Engineer: The target is a bacterial PH domain-containing protein whose surface mixes acidic and nonpolar side chains. How can an antibody Fv cover the greasy parts without stranding charges away from water?

Target: MHITKVRARDVRRDKHADRVSGVLLLETESGQISLNVTAPAKEASDDALWLDALRQLRRLPEFRRDVTRITLAASALDGMCAEA

Starting Fv: VH: EVQLQQSGPELVQPGASVKISCKTSGYDFTSHTMHWVKQSHGKSLEWIGGIRPGRGDASYKQSFKDKATLTVDKSSSTAYMELNSLTSEDSAVYYCATLRVDYWGQGTLVTVSA VL: DILLTQSPAILSVSPGERVSFSCRASQSLSIIMHWFQQRINGSPRLLIEYLTSRASGIPSRFSGSGSGTDFTLTINSVESEDIADYYCQQRLLRFSTFGSGTKLEIK

Predicted structure:
């Protein structure tokens, strides 16, 4: 899987639960993947939501044994915080 | 060919400020975060912070939040780092870099005189 | 904050030997570990990104491995041009950390 761009949509902060959630759209060579992500609310929420996406991807049968089969284009993450 | 050309060496007095420039060419300035890295003589690399040129927002290592200020000028494709309230502990080589595509400036030596 | 501790601080080897550099993270990491080389008087240079992927132009004698908190850079046959300092790095979207560094010397 080669990810060319990651975008975040519907990012919400739940102050009562001290969490952030959203949807990451992963553009790949073979199409777009949509992931529902959540993480503890903190200063670097973008980094936390991205780490949650990686955690979900590595649990898939294709990547469970070799996470290095996930690759990223150099600028893939630069657009994640810039809401379209 | 990508180039990150940093401003020249600085010799400054304690308590002064310095502003280091990093002029870029050969790539889309707004597509990559600009990072700044400190290296004291004989010591390891230390990440200072990064700025996204398209958004103009910066993130800092906690220890540098009150020391460094990162800015950009999109019209000249130039990134800046200002260091304030200089002490001898700030004497180092400072690099600008786009770490995801591995472009590094040549380094800027800052020497804070005793 | 993520702390990266490299050990040993200095490796001293003969040409042609196999050498391994250790980096330990204070938190479990995934593929976000990278390795840099810095020769004397030079800017750092990317060797390995995303745990195992060699950067463009990097010789095949360099390889990366690891998981969890333990990461390794290996040179399977050291050459004299490999004399340098070696740093591990983690990179997130906004934040980054470099390891403490390991110096490679030739006996």
């Amino acid at each position: 899987m080669h990810i060319t761009k990651v975008r975040a949509r519907d990012v919400r902060r739940d102050k009562h639960a001290d969490r952030v959630s959203g949807v990451l759209l992963l553009e790949t060579e073979s199409g777009q993947i949509s992931l529902n992500v959540t993480a503890p609310a903190k200063e670097a929420s973008d980094d936390a939501l991205w780490l949650d996406a990686l955690r979900q991807l590595r649990r898939l049968p294709e990547f469970r044994r070799d996470v290095t089969r996930i690759t990223l284009a150099a600028s893939a993450l630069d657009g994640m915080c810039a809401e379209a | 060919e990508v180039q990150l050309q940093q401003s020249g060496p600085e010799l400054v007095q304690p308590g002064a400020s310095v502003k280091i420039s990093c002029k870029t060419s050969g790539y889309d300035f707004t597509s990559h975060t600009m990072h700044w890295v400190k290296q004291s003589h004989g010591k390891s690399l230390e990440w200072i912070g990064g700025i996204r040129p398209g958004r103009g927002d910066a993130s800092y290592k906690q220890s540098f939040k009150d020391k460094a200020t990162l800015t950009v000028d999109k019209s000249s494709s130039t990134a800046y780092m200002e260091l304030n309230s200089l002490t001898s502990e700030d004497s180092a080589v400072y690099y600008c870099a786009t770490l995801r595509v591995d472009y590094w400036g040549q380094g800027t030596l800052v020497t804070v005189s005793a | 904050d993520i702390l990266l501790t490299q050990s040993p601080a200095i490796l001293s080897v003969s040409p042609g030997e196999r050498v391994s550099f250790s980096c330990r993270a204070s938190q479990s990491l995934s593929i976000i570990m990278h390795w840099f080389q810095q020769r004397i008087n030079g800017s750092p240079r990317l060797l390995i990104e995303y745990l195992t992927s060699r950067a463009s132009g990097i010789p095949s004698r360099f390889s990366g491995s690891g998981s969890g908190t333990d990461f390794t850079l290996t040179i399977n046959s050291v050459e004299s041009e490999d004399i340098a300092d070696y740093y591990c790095q983690q990179r997130l979207l906004r934040f980054s950390t470099f390891g403490s560094g390991t110096k490679l010397e030739i006996k």

Analyst: The structures and binding effects here are computed estimates, not measurements. Numbering is sequential along each chain, and residues without a VH or VL label are the target's. Each mutant is compared with the parent sequence, the best design so far.

Engineer: Would you expect VH R55L with VL L92R to help engagement?

Analyst: The starting Fv has no reliable placement, so neither original residue has a known partner. No, the pair should hinder engagement. The mutant is also unplaced, leaving no contacts to explain why.

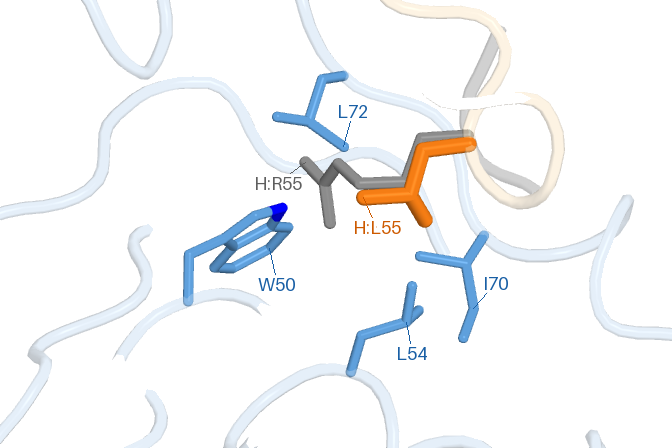
VH R55L, with the parent overlaid on the mutant, near W50, L54, I70 and L72; old side chains are gray, new ones orange and target residues blue. In every panel, a dashed line is a polar contact in that particular model; the description keeps to bonds found in a majority of the models.

Engineer: Is binding preserved with VL L93N and R94K?

Analyst: These CDR-L3 residues have no defined contacts. No, predicted binding is reduced. The loop loses a hydrophobic side chain and keeps its charge, but uncertain docking hides the cause.

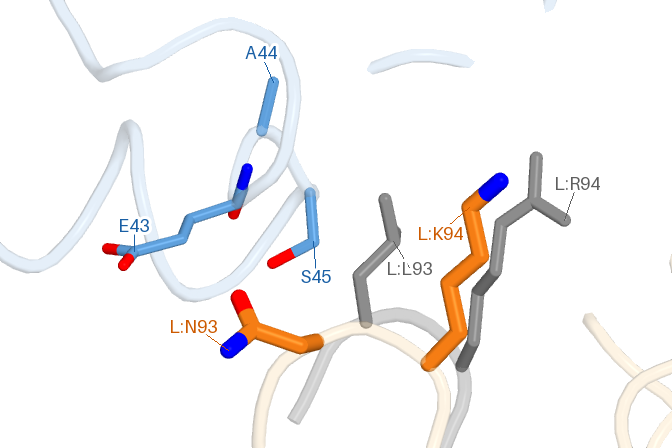
VL L93N and R94K, with the parent overlaid on the mutant, near E43, A44 and S45.

Engineer: Does VH R100V bind better or worse?

Analyst: This CDR-H3 arginine has no established partner. Worse; predicted binding drops. Losing a positive charge could matter against an acidic surface, but no dependable structure supports that.

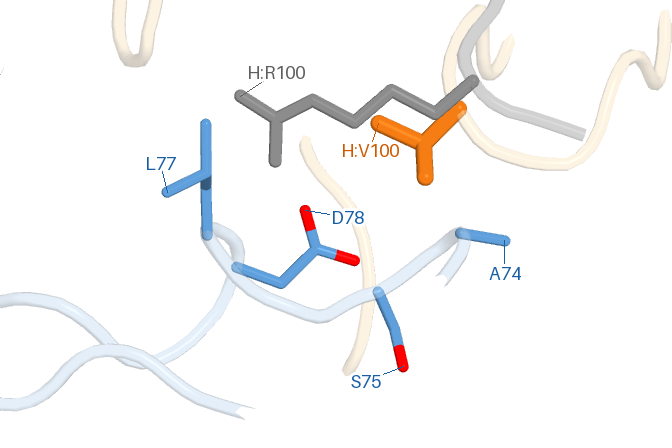
VH R100V near A74, S75, L77 and D78.

Engineer: Would VL L92F with L93M hurt the grip?

Analyst: What these leucines touch is unresolved. Yes, the pair is predicted to weaken binding. Both positions stay nonpolar, and the model offers no settled interface to explain it.

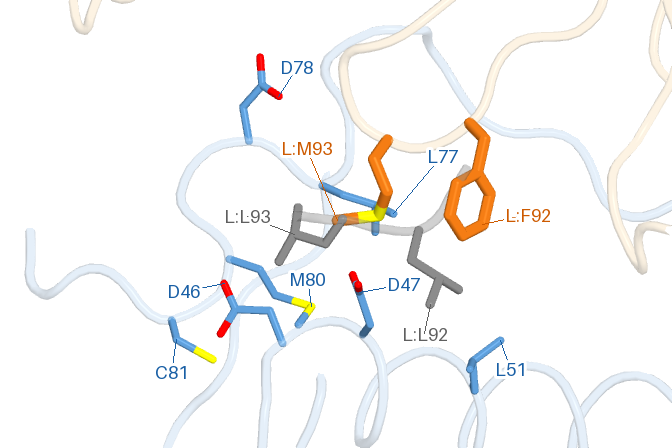
VL L92F and L93M near D46, D47, L51 and M80.

Engineer: How does VH S31I with VL L92F affect recognition?

Analyst: Neither the CDR-H1 serine nor the leucine has an assigned contact. Predicted recognition suffers. The added hydrophobic bulk yields no clear binding mode, so the reason stays open.

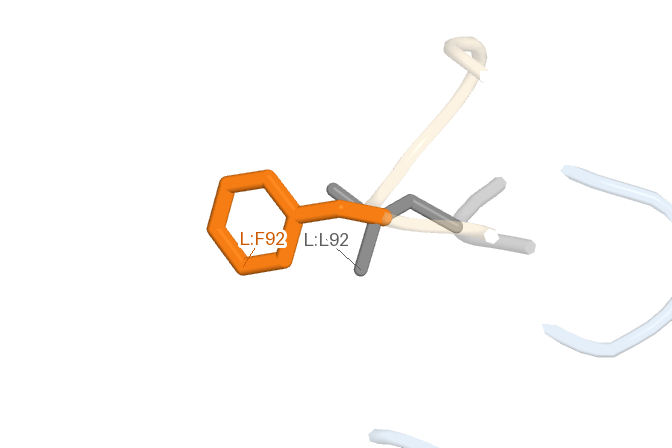
VL L92F, with the parent overlaid on the mutant and no target residue close enough to draw.

Engineer: Is VH S31R with VL I31F likely to hurt the interaction?

Analyst: These CDR-H1 and CDR-L1 positions also lack known partners. Yes, it likely hurts in the model. Placement stays uncertain, and the starting Fv remains the parent sequence.

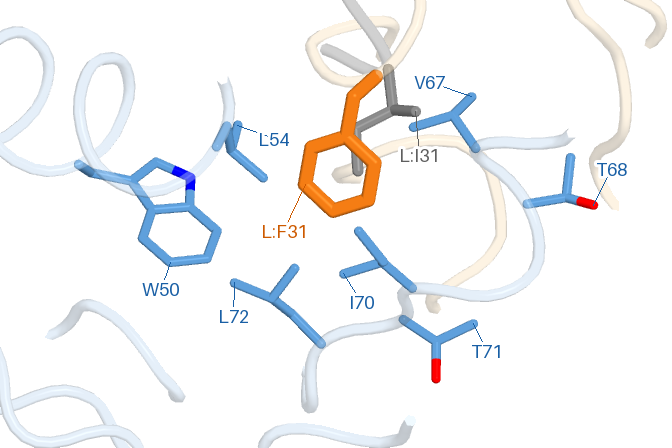
VL I31F near W50, L54, V67 and I70.

Engineer: Would you expect VL L93I with F95R to help?

Analyst: Neither old residue has a trustworthy contact. Yes, the pair should help, and the Fv now docks convincingly. VL I93 nestles against D46, W50, L77 and M80, VL R95 lies against A44 and D47, and both hydrogen-bond to D47 through their backbones. A branched hydrophobe plausibly suits that largely nonpolar patch, and arginine its acidic rim, though their contributions are inseparable. Both enter the parent sequence.

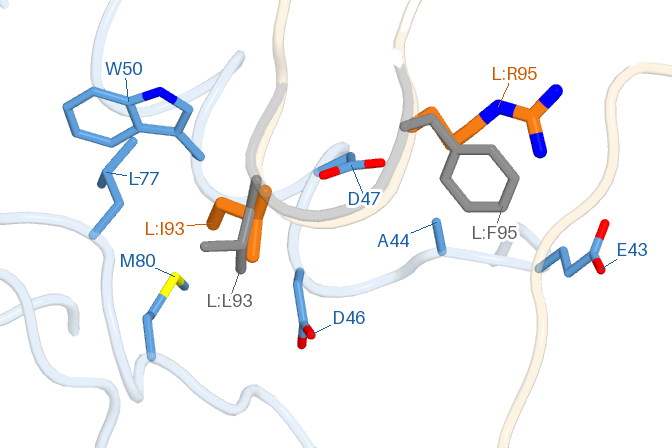
VL L93I and F95R near D46, D47, W50, L77 and M80.

Engineer: Is binding preserved with VL R91H and R94L?

Analyst: VL R91 makes no lasting contact, while VL R94 touches D46 and bonds to D47 through its backbone. Yes, predicted binding is essentially preserved. VL H91 stays unengaged, VL L94 keeps the bond but loses D46, and VH R100 reaches A74. A backbone bond needs no particular side chain, which may explain the tolerance. The parent sequence stays.

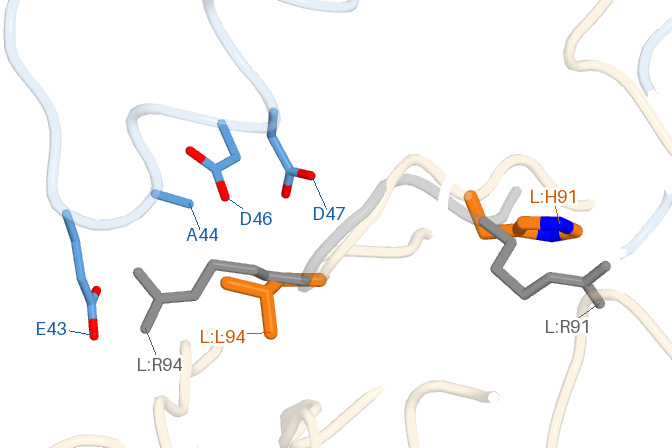
VL R94L and R91H near E43, A44, D46 and D47.

Engineer: Does VL Y50Q bind better or worse?

Analyst: This CDR-L2 tyrosine rests on L72. Better; predicted binding improves. Glutamine keeps that contact and adds a hydrogen bond to the L72 backbone, although VL S28 loses its bond to R58. The flexible amide probably satisfies a polar group on this strand that tyrosine misses. It joins the parent sequence.

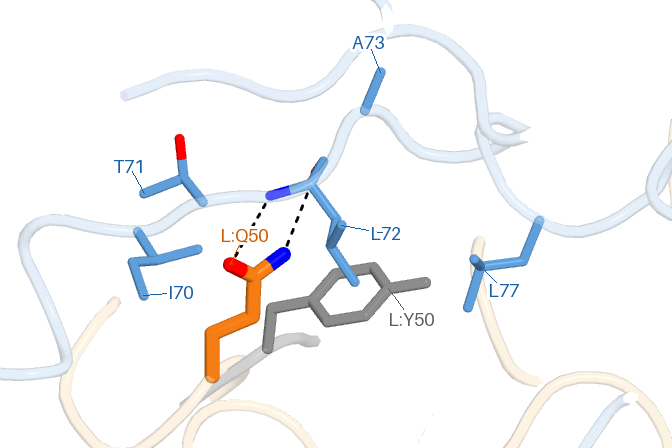
VL Y50Q near I70, T71 and L72.

Engineer: Would VH R55G with VL L92D hurt the grip?

Analyst: VH R55, in CDR-H2, touches C81, and VL L92 sits against D47 and L51. Yes, predicted binding weakens greatly, and reliable docking is lost. Aspartate could be repelled by D47 and poorly solvated beside L51, while glycine removes a positive side chain. Either might be responsible, and neither is kept.

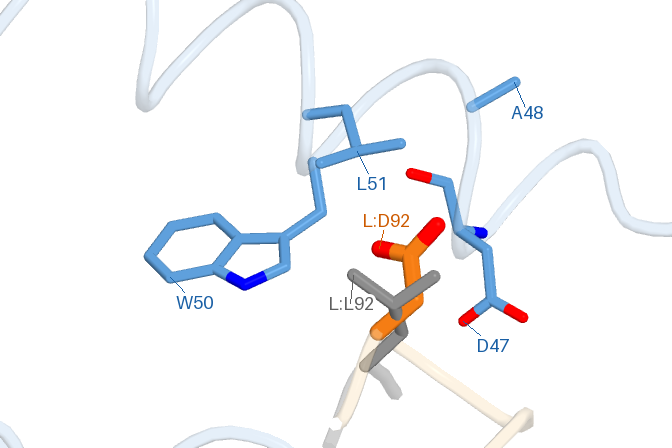
VL L92D, with the mutant overlaid on the parent, near D47, W50 and L51.

Engineer: How does VH H32K with VL I31V affect recognition?

Analyst: VH H32 hydrogen-bonds to D78, and VL I31 contacts L54, V67, I70 and L72. Predicted recognition improves greatly. VH K32 forms a salt bridge with D78, and VL V31 fits against L54, I70 and T71. VH S31 gains D78, VH R52 gains C81, and VH R55 trades C81 for a bond to the A82 backbone, while CDR-L3 sheds some contact with D46 and D47. Charge pairing and a smaller hydrophobe may let the Fv seat better, but neither earns the credit alone. Both enter the parent sequence.

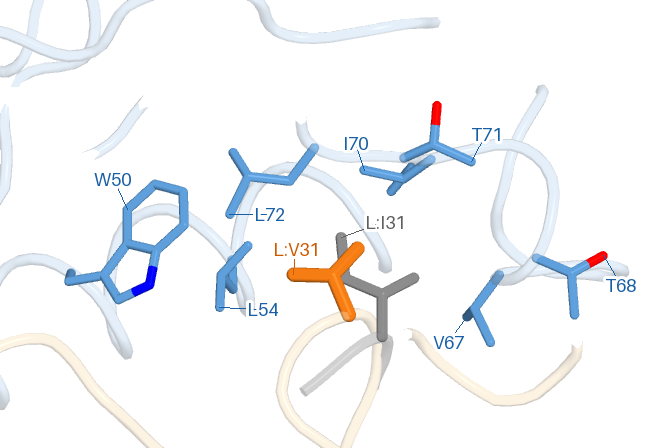
VL I31V near L54, V67, I70, T71 and L72.

Engineer: Is VH T33I with VL Q50Y likely to hurt?

Analyst: VH T33 only grazes C81, and VL Q50 bonds to the L72 backbone. Yes, the predicted loss is large. Isoleucine contacts C81 and tyrosine still touches L72, but the L72 bond disappears, as do those from VH R52 and R55 to the M80 and A82 backbones. New contacts elsewhere on VL apparently cannot compensate. This fits the earlier preference for glutamine, though isoleucine may contribute. The parent sequence stays.

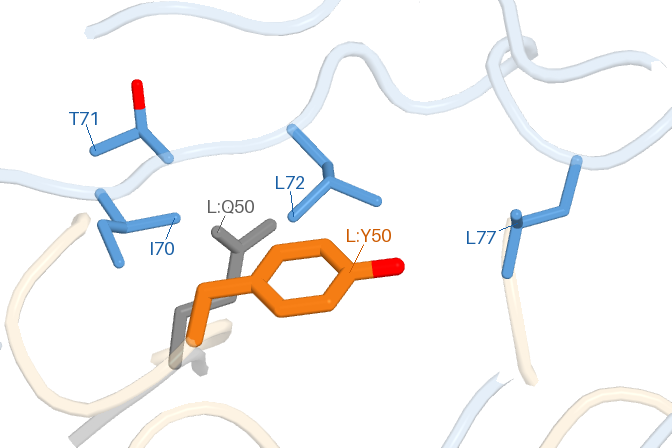
VL Q50Y near I70, T71, L72 and L77.

Engineer: Would you expect VH R52K with VL R94Q to help?

Analyst: VH R52 pairs with D46, bonds to the M80 backbone and touches C81; VL R94 meets A44 and D47. No, the pair should hinder engagement severely. Lysine keeps the polar links but loses C81, and glutamine retains only the backbone bond to D47. VH K74 loses its salt bridge with E83, which now lies near the like-charged VH D57. The earlier tolerance of leucine at VL 94 casts suspicion on VH R52K, without isolating it. Both are dropped.

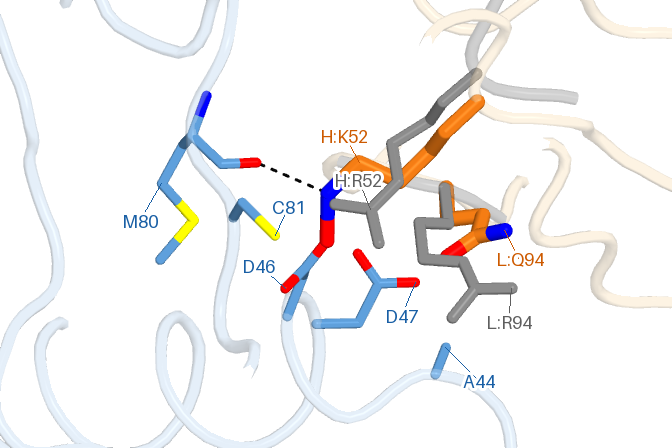
VH R52K and VL R94Q near A44, D46, D47, M80 and C81.

Engineer: Is binding preserved with VH S31R?

Analyst: The serine sits against D78. No, predicted binding is reduced. Arginine ends up near the target's K5, and VH loses links to C81, A82 and E83. Repulsion is the likely cause, so a nearby acid does not guarantee a home for positive charge. Serine stays.

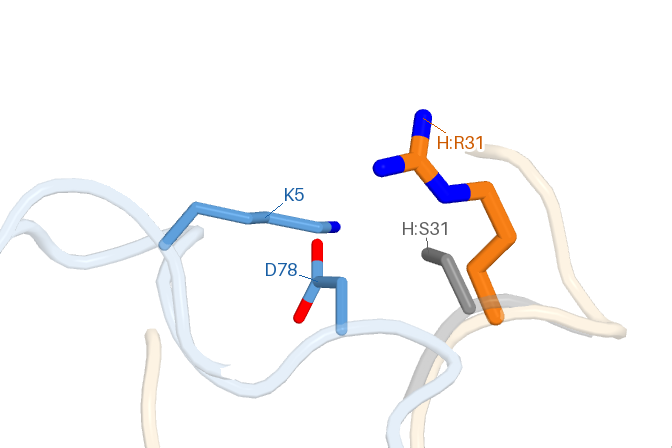
VH S31R near K5 and D78.

Engineer: Does VH G54S with VL L51Q bind better or worse?

Analyst: VH G54 brushes C81 and E83, and VL L51 rests on T68. Much worse; predicted binding drops and the Fv shifts. Serine finds no stable partner, glutamine merely skims I70, and VH loses contacts with D78, C81 and A82. The loop may need glycine's flexibility, or T68 a nonpolar neighbour. Neither substitution is kept.

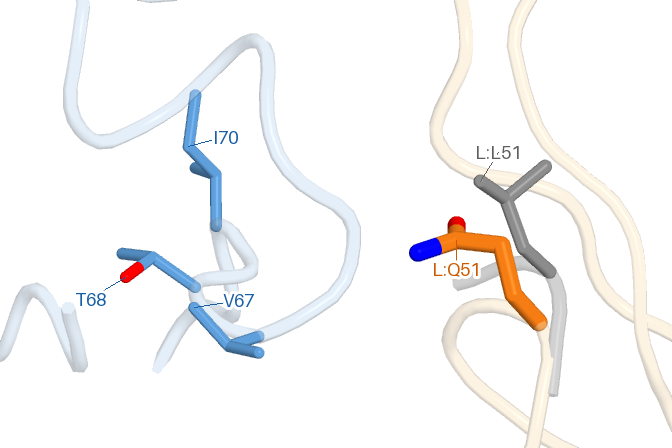
VL L51Q near V67, T68 and I70.

Engineer: Would VL V31F with Q50Y hurt the grip?

Analyst: The valine touches L54, I70 and T71, and the glutamine bonds to L72. Yes, predicted binding weakens greatly. Phenylalanine reaches L54, V67, I70 and L72, but tyrosine again lacks the backbone bond, and the VH S31, R52 and R55 contacts with D78, C81 and A82 disappear. The rings may unseat the Fv, though their effects cannot be separated.

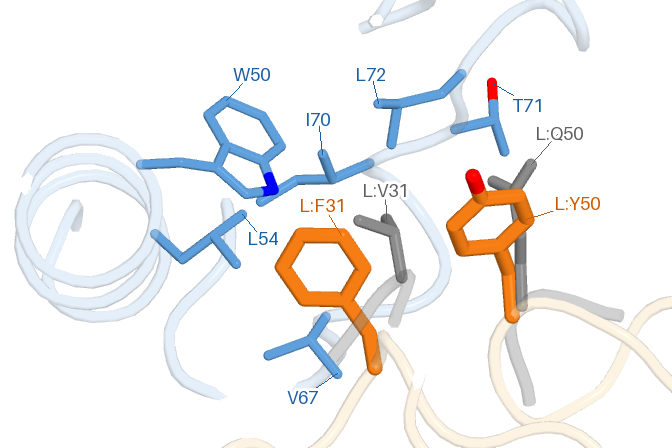
VL V31F and Q50Y near L54, V67, I70 and L72.

Engineer: Which design comes out best overall?

Analyst: The one carrying VH H32K and VL I31V, Y50Q, L93I and F95R. It has a well-defined modelled interface and far better predicted binding than the start.

Final Fv: VH: EVQLQQSGPELVQPGASVKISCKTSGYDFTSKTMHWVKQSHGKSLEWIGGIRPGRGDASYKQSFKDKATLTVDKSSSTAYMELNSLTSEDSAVYYCATLRVDYWGQGTLVTVSA VL: DILLTQSPAILSVSPGERVSFSCRASQSLSVIMHWFQQRINGSPRLLIEQLTSRASGIPSRFSGSGSGTDFTLTINSVESEDIADYYCQQRLIRRSTFGSGTKLEIK

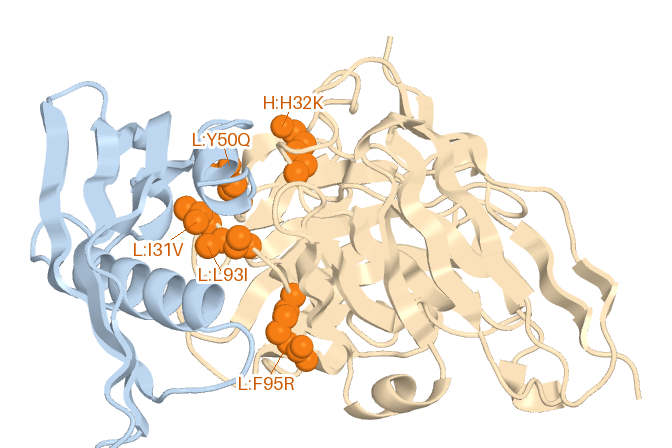
The final complex, with the target pale blue, the binder pale orange and substituted side chains as orange spheres.

Engineer: What does this target want from a binder?

Analyst: The predictions favor positive side chains aimed at particular acids: VH K32 at D78, VH R52 and R55 at D46, VL R95 and framework VH K65 at E43, and framework VH K74 at E83. The VH arginines also bond to the backbone between G79 and A82.

On the nonpolar patches they favor aliphatic residues: VL V31 against L54 and I70, VL L92 against L51, and VL I93 against W50, L77 and M80. Hydrogen bonds complete the fit, from VL Q50 to the L72 backbone and from the backbone of VL 93 to 95 to D47.

They argue against arginine at VH 31 and tyrosine at VL 50. Less certainly, since these substitutions come in pairs, they discourage an acid at VL 92, a ring at VL 31, and replacing VH R52, VH G54 or VL L51.